# Nanobody mutations against a Salinisphaera MobA-like protein

The nanobody covered a patch of helices, loops and a short stretch of strand on a MobA-like NTP transferase domain-containing protein from Salinisphaera. This surface mixed small hydrophobic side chains with polar and charged ones.

Target sequence: MTSTAASDRNWVAVVLAGDRGPNDPVARAAGARCKAMVDVAGRPLLGRVLDTLAVCDEITECRVVGPGADIVAANPALGALIEAAGARWIEPGASPVASALAALDTVEPGRPVLITTADHALLTPRMVATMCRSGAGLDLGVGLIDYARVHSAYPDSRRTTTRLGARAFCGCNLFALYRPAGRTLVERWRRVENERKHPARIVAGMLGWTALARYALRALPLEAAFAGLSKRHDLRAGPVLLDEPNAAIDVDSVADLRQVEAILRDGR

Starting nanobody: QLQLVESGGGLVQAGGSLRLSCTASGSTWKMGWFRQGPGKEREFVAVIHVGTGITYYVDSVKGRFTISRDNAKNTLYLQMNSLKSEDTAVYYCAATDLGNPRKRYWGKGTRVTVSS

Co-folded model of the target and the binder:
């Protein structure tokens, strides 16, 4: 392998695994003690994410943020799963941003960090490689996929989209912090972390009112949105476009669980 | 200073099989195989995570190659079946140190030639 050292083999993966325990609707439907332990085609949900990360060439350390200490204590198999993966458990914060920042506090300054979620059951090493290797010149990369690709593969699936100009995009629950300045945008995401289903509120909170007007008029394409984000926050944020439709799929409902199991059994 | 010693390379006819071995001198976190064909860059072939046994393969060898490990002998294997001429390369064992997963060590390589 002749790849350069900068993108290669010093990444820390952070898996956000906040969990409501047995009262989570997916956990309840599956008869599991918590969402992280829900069986997905013969493997716990969190286990699938950790398995993928364990074989990524870019990833040398892994943090799992959550479930809370009481859930882990009540579930010895969960602790064993995390330990077998060689991952370090971290006490979750009160919110996804708080949890991400808690994990970042455990990482040596200057190391790049890949952030994902515990319910990203269809995560692949190729998705991880794309996130780690495609961010030349960025402080922070946001994993996105064109909704047209997701719709083509899964016409009946409903996903939250953000329309940026003539195109719509789905989030992929993948974020790459390439440089220390990227942490600043994570901190500022606190303003809008509860608004992920409300794109207009995100645009106003992160980009300001003139960007909101452009967004409403479909005059804010993807590139301009990230250029504006970068300028407003004095850092380089950019999209990392993924091309695998499964990148948009996570497990939030029983329907999602059924979809993921079907995909895994069919090898699709 | 993890030391890696490969063996098992050689000449084999297309469609044949070959098994590569790699013995590590110390504790490892991940072990894998890379290969470098004539005039090409070194490319990933397969990896195994020592703690969990989870494996991953490049698409071009999936279903034909099997990576495995004998924990007692600290030895990594690559069983190569249904070999093709494009599999001709120098095969390198790679491993990361258990105590410092950022440090990757390479073997000297073993040559595999697949004749048509």
């Amino acid at each position: 392998m002749t790849s350069t050292a900068a993108s290669d083999r010093n990444w820390v993966a952070v898996v956000l695994a906040g969990d409501r325990g047995p009262n989570d609707p997916v956990a309840r439907a599956a008869g599991a003690r918590c969402k992280a332990m829900v069986d997905v085609a013969g493997r716990p949900l969190l286990g699938r994410v950790l398995d993928t990360l364990a074989v990524c060439d870019e990833i040398t350390e892994c943090r799992v943020v959550g479930p809370g200490a009481d859930i882990v204590a009540a579930n010895p198999a969960l602790g064993a799963l995390i330990e077998a993966a060689g991952a370090r458990w971290i006490e979750p914060g009160a919110s996804p941003v708080a949890s991400a920042l808690a994990a970042l506090d455990t990482v040596e300054p200057g190391r790049p960090v890949l952030i994902t979620t515990a319910d990203h059951a269809l995560l692949t090493p190729r998705m991880v490689a794309t996130m780690c290797r495609s961010g030349a010149g960025l402080d922070l990369g946001v994993g996105l996929i064109d909704y047209a690709r997701v719709h083509s593969a899964y016409p009946d699936s409903r996903r939250t989209t953000t329309r940026l100009g003539a195109r719509a995009f789905c989030g992929c629950n993948l974020f790459a912090l390439y440089r220390p300045a990227g942490r600043t945008l994570v901190e500022r995401w606190r303003r809008v972390e509860n608004e992920r289903k409300h794109p207009a509120r995100i645009v106003a909170g992160m980009l300001g009112w003139t960007a909101l007007a452009r967004y409403a008029l479909r005059a804010l394409p993807l590139e301009a949105a990230f250029a504006g984000l970068s300028k407003r926050h004095d850092l380089r944020a950019g999209p990392v476009l993924l091309d695998e439709p499964n990148a948009a799929i996570d497990v939030d409902s029983v329907a999602d669980l059924r979809q993921v199991e079907a995909i895994l059994r069919d090898g699709r | 200073q993890l030391q890696l010693v490969e063996s098992g390379g050689g000449l084999v006819q297309a469609g044949g099989s070959l098994r590569l071995s790699c013995t590590a001198s110390g504790s490892t976190w991940k072990m894998g195989w890379f290969r470098q064909g004539p005039g090409k860059e070194r490319e990933f072939v397969a990896v195994i995570h020592v703690g969990t046994g989870i494996t991953y393969y490049v698409d071009s060898v999936k279903g034909r190659f099997t990576i495995s490990r004998d924990n007692a002998k600290n030895t990594l294997y690559l069983q190569m079946n249904s070999l093709k001429s494009e599999d001709t390369a120098v095969y390198y064992c790679a491993a990361t140190d258990l105590g410092n997963p950022r440090k990757r060590y390479w073997g000297k390589g073993t040559r595999v030639t697949v004749s048509s």

All structures and outcomes here were computed, and none was measured. Numbering runs sequentially along each chain, without an antibody scheme, and every mutation was made in the binder.

## 1. Position 52

Mutating threonine 52 to glycine rendered the binder far less sticky in the prediction. Thr52 had rested against target Ala84, and the mutant could not be placed reliably. Glycine removes the side chain and loosens the backbone, either of which may have mattered.

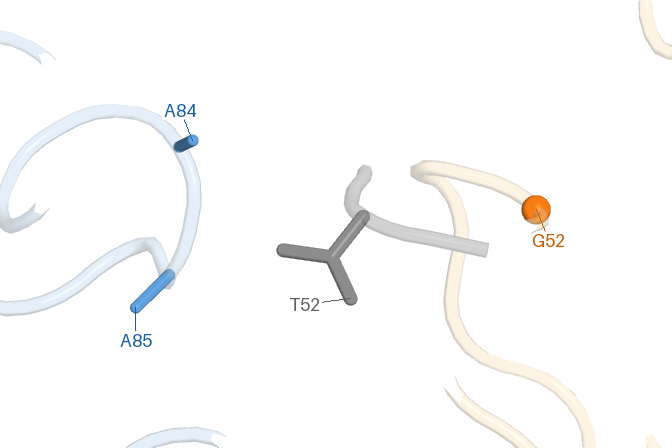
Threonine 52 to glycine is overlaid on the earlier pose, with the old residue gray, the new one orange, and target Ala84 and Ala85 blue. The close-ups each come from a single predicted structure, whose polar contacts are dashed; the text follows the consensus of the predictions, so the two can differ.

## 2. Positions 55 and 56

Threonine 55 was changed to arginine and tyrosine 56 to phenylalanine, and predicted binding declined steeply. Phe56 kept the packing on target Val55 and Pro125, whereas Arg55 found no stable partner where threonine had grazed target Val55. The added charge and the missing tyrosine hydroxyl could not be judged separately.

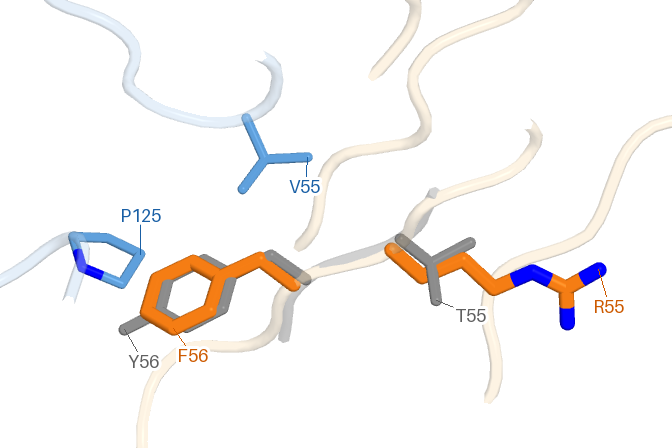
Threonine 55 to arginine and tyrosine 56 to phenylalanine appear with target Val55 and Pro125.

## 3. Position 103

When lysine 103 to tyrosine was introduced, modelled binding weakened greatly. Lys103 had only brushed target Arg9, so its contacts did not explain why the mutant lacked a dependable pose.

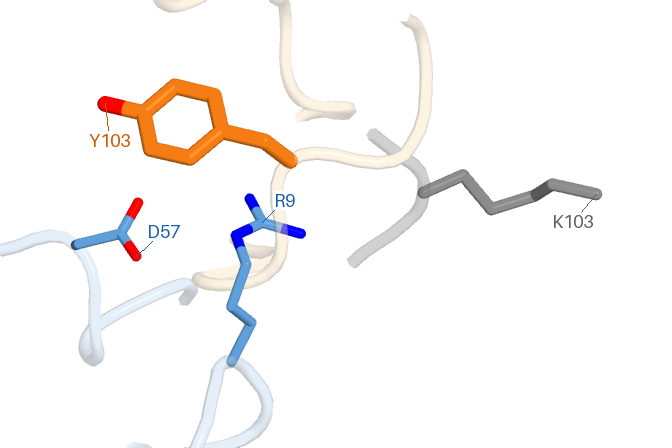
Lysine 103 to tyrosine is overlaid on the earlier pose near target Arg9 and Asp57.

## 4. Positions 52 and 54

The mutant combining threonine 52 to glycine with isoleucine 54 to leucine was expected to bind far more weakly than the running best. The original residues had met target Ala84, Asp51 and Val55, but now no convincing arrangement emerged. Gly52 alone had done likewise, leaving leucine's effect unknown.

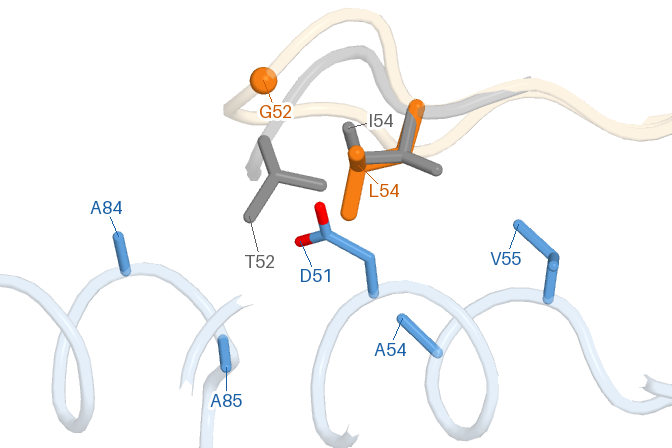
Threonine 52 to glycine and isoleucine 54 to leucine are overlaid on the earlier pose near target Asp51, Val55 and Ala84.

## 5. Positions 47 and 56

A mutant built with valine 47 to alanine and tyrosine 56 to alanine was much the weaker predicted binder. Both original side chains had covered target Val55, with Tyr56 also reaching Pro125. The placement became uncertain, plausibly because the alanines offered too little hydrophobic surface.

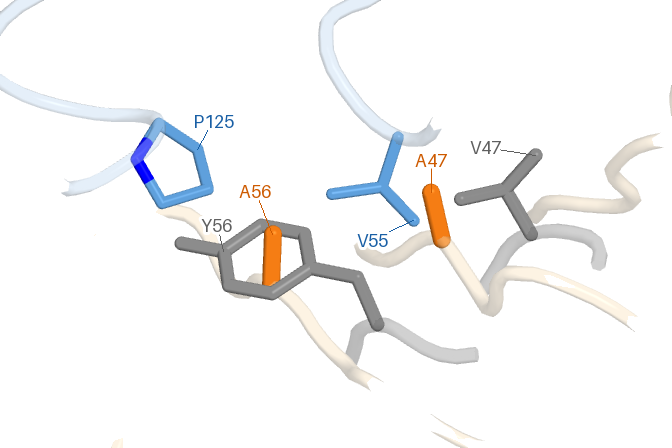
Valine 47 to alanine and tyrosine 56 to alanine appear with target Val55 and Pro125.

## 6. Position 56

Tyrosine 56 to leucine made the binder less sticky in the model. Leucine still lay against target Val55 and Pro125, but a backbone hydrogen bond from binder Pro101 to target Arg9 disappeared, suggesting an indirect cost.

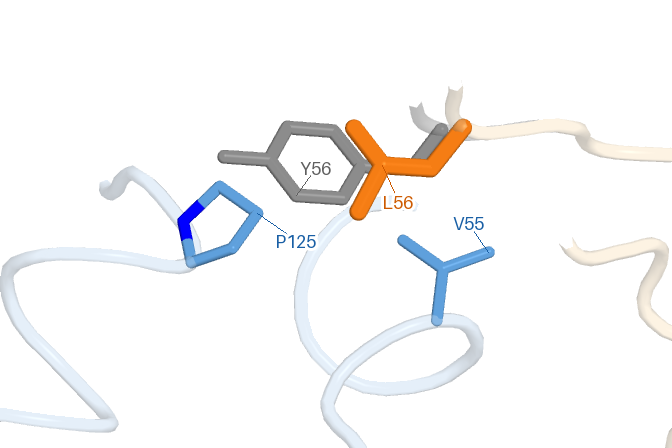
Tyrosine 56 to leucine appears with target Val55 and Pro125.

## 7. Position 96

Threonine 96 was changed to tryptophan, and the computed outcome was a large decline. Thr96 had skimmed target Arg9, and the mutant had no reliable pose. The bulky indole may not have fitted.

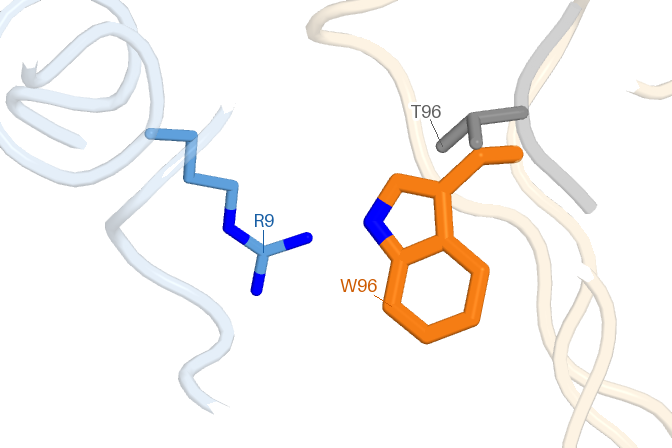
Threonine 96 to tryptophan appears with target Arg9.

## 8. Positions 52 and 56

With threonine 52 to isoleucine and tyrosine 56 to glutamine introduced, predicted binding weakened sharply. The old residues had leaned on target Ala84, Val55 and Pro125; the new ones could not be located with confidence. Extra bulk at 52 or polarity at 56 could have been responsible.

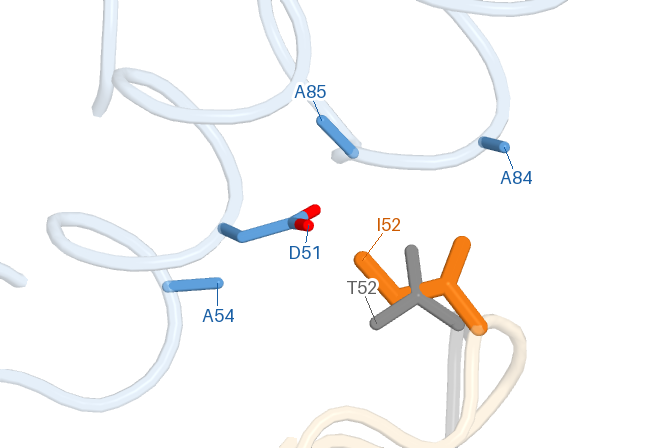
Threonine 52 to isoleucine is overlaid on the earlier pose near target Asp51, Ala54, Ala84 and Ala85.

## 9. Position 51

The glycine 51 to isoleucine mutant was expected to bind much more weakly than the running best. Gly51 had lain just within reach of target Ala84, and the mutant docked unconvincingly. The loop may have needed glycine's small size or backbone freedom.

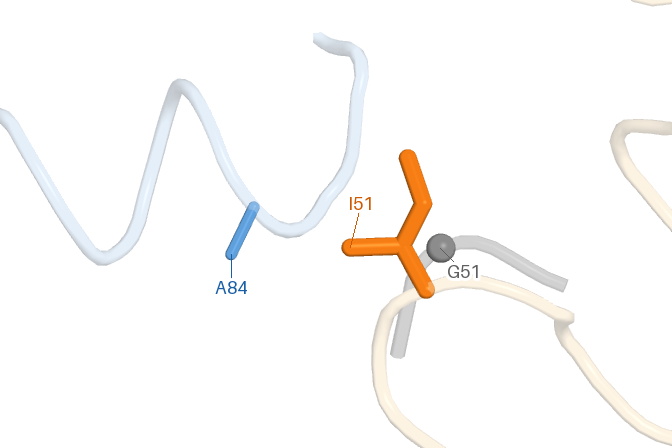
Glycine 51 to isoleucine appears with target Ala84.

## 10. Positions 96 and 102

Built with threonine 96 to glutamate and arginine 102 to tyrosine, this mutant was by far the weaker predicted binder. Thr96 had grazed target Arg9, while Arg102 had made a backbone hydrogen bond with it and packed against target Thr60 and Arg111. Although tyrosine removed a like charge near Arg111, no trustworthy pose remained, and neither mutation could be singled out.

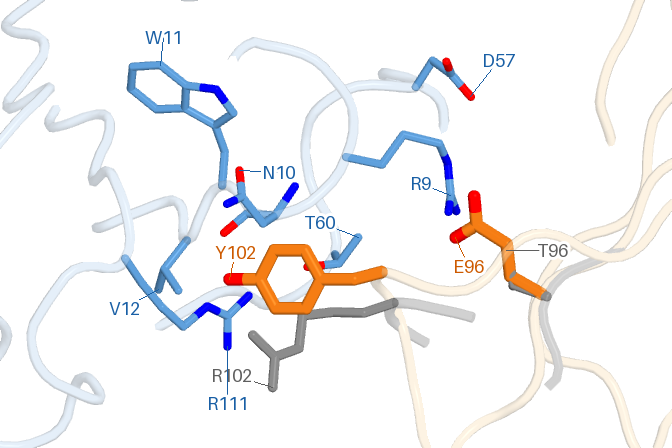
Threonine 96 to glutamate and arginine 102 to tyrosine are overlaid on the earlier pose near target Arg9, Thr60 and Arg111.

## 11. Position 101

Proline 101 to arginine rendered the binder stickier in the prediction. Arg101 stayed against target Thr60 and exchanged a backbone hydrogen bond with Arg9 for a bond to the target's Gly86 backbone. Greater reach or release from proline's rigidity may have helped. This mutant became the running best.

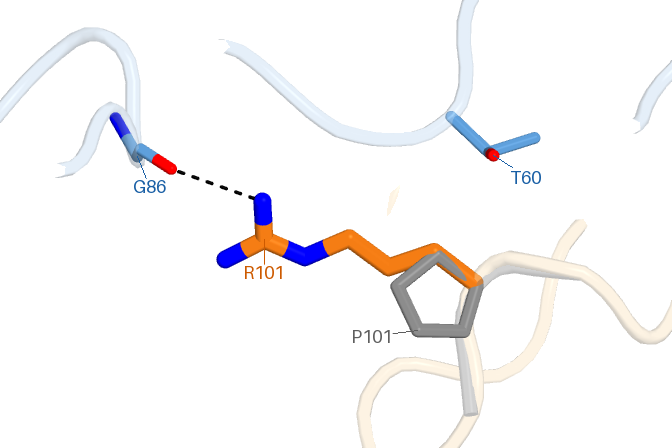
Proline 101 to arginine appears with target Thr60 and Gly86.

## 12. Position 56

Tyrosine 56 was changed to leucine, now alongside Arg101, and predicted binding was essentially unchanged. Packing on target Val55 and Pro125 again persisted, so leucine's earlier cost apparently depended on the surrounding design. Tyr56 was retained.

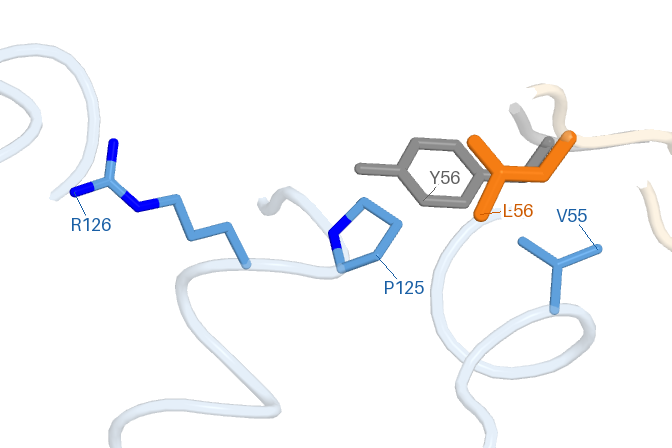
Tyrosine 56 to leucine appears with target Val55, Pro125 and Arg126.

## 13. Position 54

When isoleucine 54 to valine was introduced, modelled binding improved. Both residues touched target Asp51 and Val55, so the contacts gave no clear reason, though the shorter branch may have fitted the helix more comfortably. Val54 was carried forward.

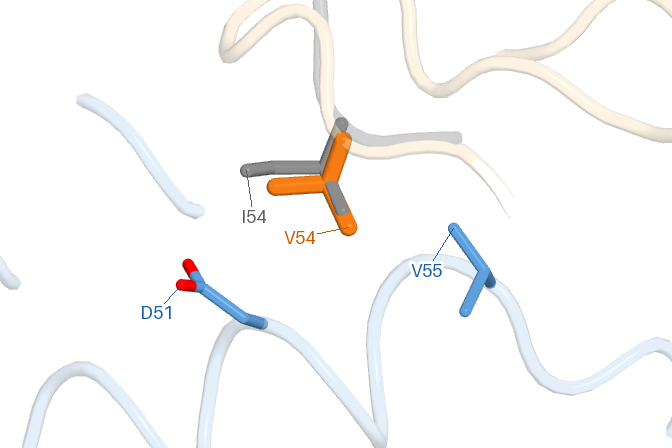
Isoleucine 54 to valine appears with target Asp51 and Val55.

## 14. Positions 30 and 101

The mutant pairing lysine 30 to arginine with arginine 101 to glutamate was expected to bind more strongly than the running best. Where Lys30 had hydrogen-bonded to the target backbone at Cys56, Arg30 reached it at Ala54, Cys56, Asp57 and Ile59, as suits a broad guanidinium group. Glu101 gave up the contacts Arg101 then had with target Arg9, Thr60 and Gly86, and merely brushed Glu108 and Arg111.

The binder also moved. Its Trp29 left target Gly86 for Ala54, Ile59 and Thr60, while its Thr96 and Arg102 lost hydrogen bonds to target Arg9. Neither mutation could be credited alone, and both were carried forward.

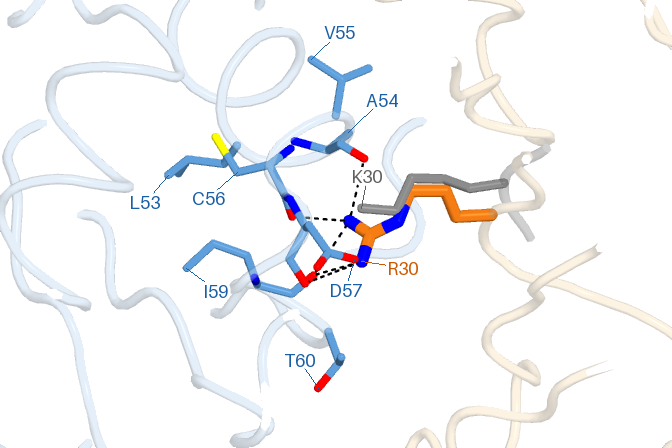
Lysine 30 to arginine appears with target Ala54, Cys56, Asp57 and Ile59.

## 15. Position 29

The tryptophan 29 to tyrosine mutant, built from the running best, was much the weaker predicted binder. Trp29 had nestled against target Ala54, Ile59, Thr60 and Cys62 and hydrogen-bonded to the Ala85 backbone. Tyrosine scarcely reached Thr60 and Ala85, and the shifted binder lost contacts with target Ala6 and Asp57. The smaller ring probably could not replace the indole's breadth and NH geometry.

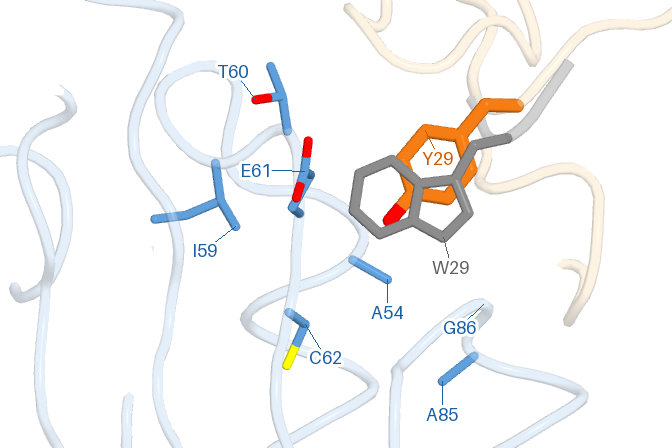
Tryptophan 29 to tyrosine appears with target Ala54, Ile59, Thr60, Cys62 and Ala85.

## 16. Positions 29 and 30

Tryptophan 29 to tyrosine with arginine 30 to isoleucine left the binder far less sticky in the model. No credible pose was found. Isoleucine's side chain cannot donate arginine's hydrogen bonds to the target backbone, but Tyr29 alone had been very costly, so isoleucine's share was unresolved.

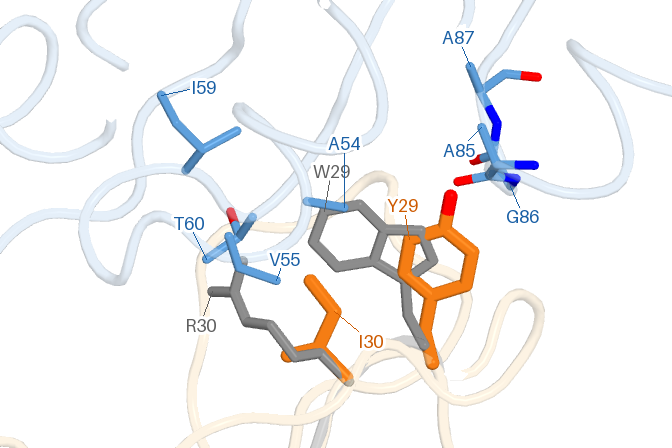
Tryptophan 29 to tyrosine and arginine 30 to isoleucine are overlaid on the earlier pose near target Ala54, Ile59, Thr60 and Ala85.

## 17. Position 51

Glycine 51 was changed to lysine, and predicted binding fell steeply. Lysine pressed against target Ala84, which glycine had hardly reached, but the binder moved and its Trp29 lost target Ala54, Ile59 and Ala85. As with isoleucine, there seemed to be little room for a large side chain.

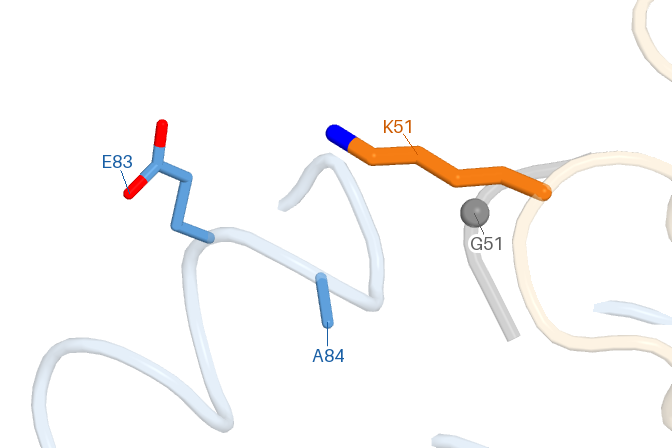
Glycine 51 to lysine appears with target Glu83 and Ala84.

## The resulting design

Mutant 14 was the best overall, with far better predicted binding than the start and a confidently modelled interface. Its net mutations were lysine 30 to arginine, isoleucine 54 to valine and proline 101 to glutamate.

Final nanobody: QLQLVESGGGLVQAGGSLRLSCTASGSTWRMGWFRQGPGKEREFVAVIHVGTGVTYYVDSVKGRFTISRDNAKNTLYLQMNSLKSEDTAVYYCAATDLGNERKRYWGKGTRVTVSS

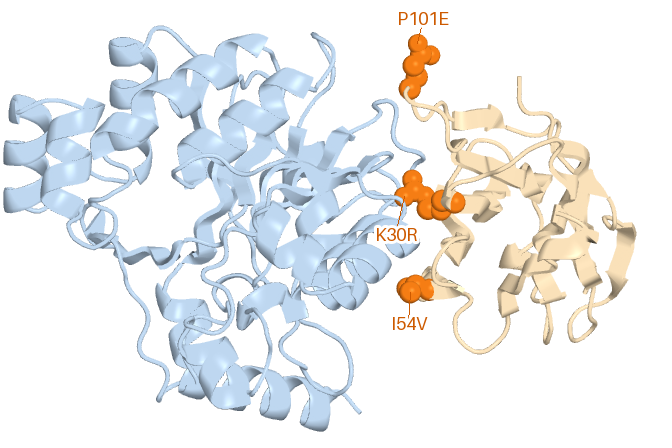
The final complex shows the target in pale blue and the binder in pale orange, with side chains that differ from the start as orange spheres.

## What this target wants

The predictions favored a broad indole at binder position 29, beside an arginine at 30 donating hydrogen bonds to the target backbone between Ala54 and Ile59. They also favored hydrophobic cover for target Val55 from binder Val47, Val54 and Tyr56. Valine outperformed isoleucine at 54, while leucine matched tyrosine at 56 in only one background.

In the final model, binder Arg102 bonded to the target's Thr60 and Gly86 backbone, and binder Arg104 formed a salt bridge with target Asp57. Framework residues Phe34, Arg42, Glu43, Phe44 and Trp106 held target Thr4 and Ala6. None of these binder positions was mutated alone.

The predictions argued against large side chains at 51, glycine at 52, tryptophan at 96, and tyrosine at 29 or 103. Even lightly contacting positions could be costly to change, so they favored keeping Gly51, Thr96 and Lys103.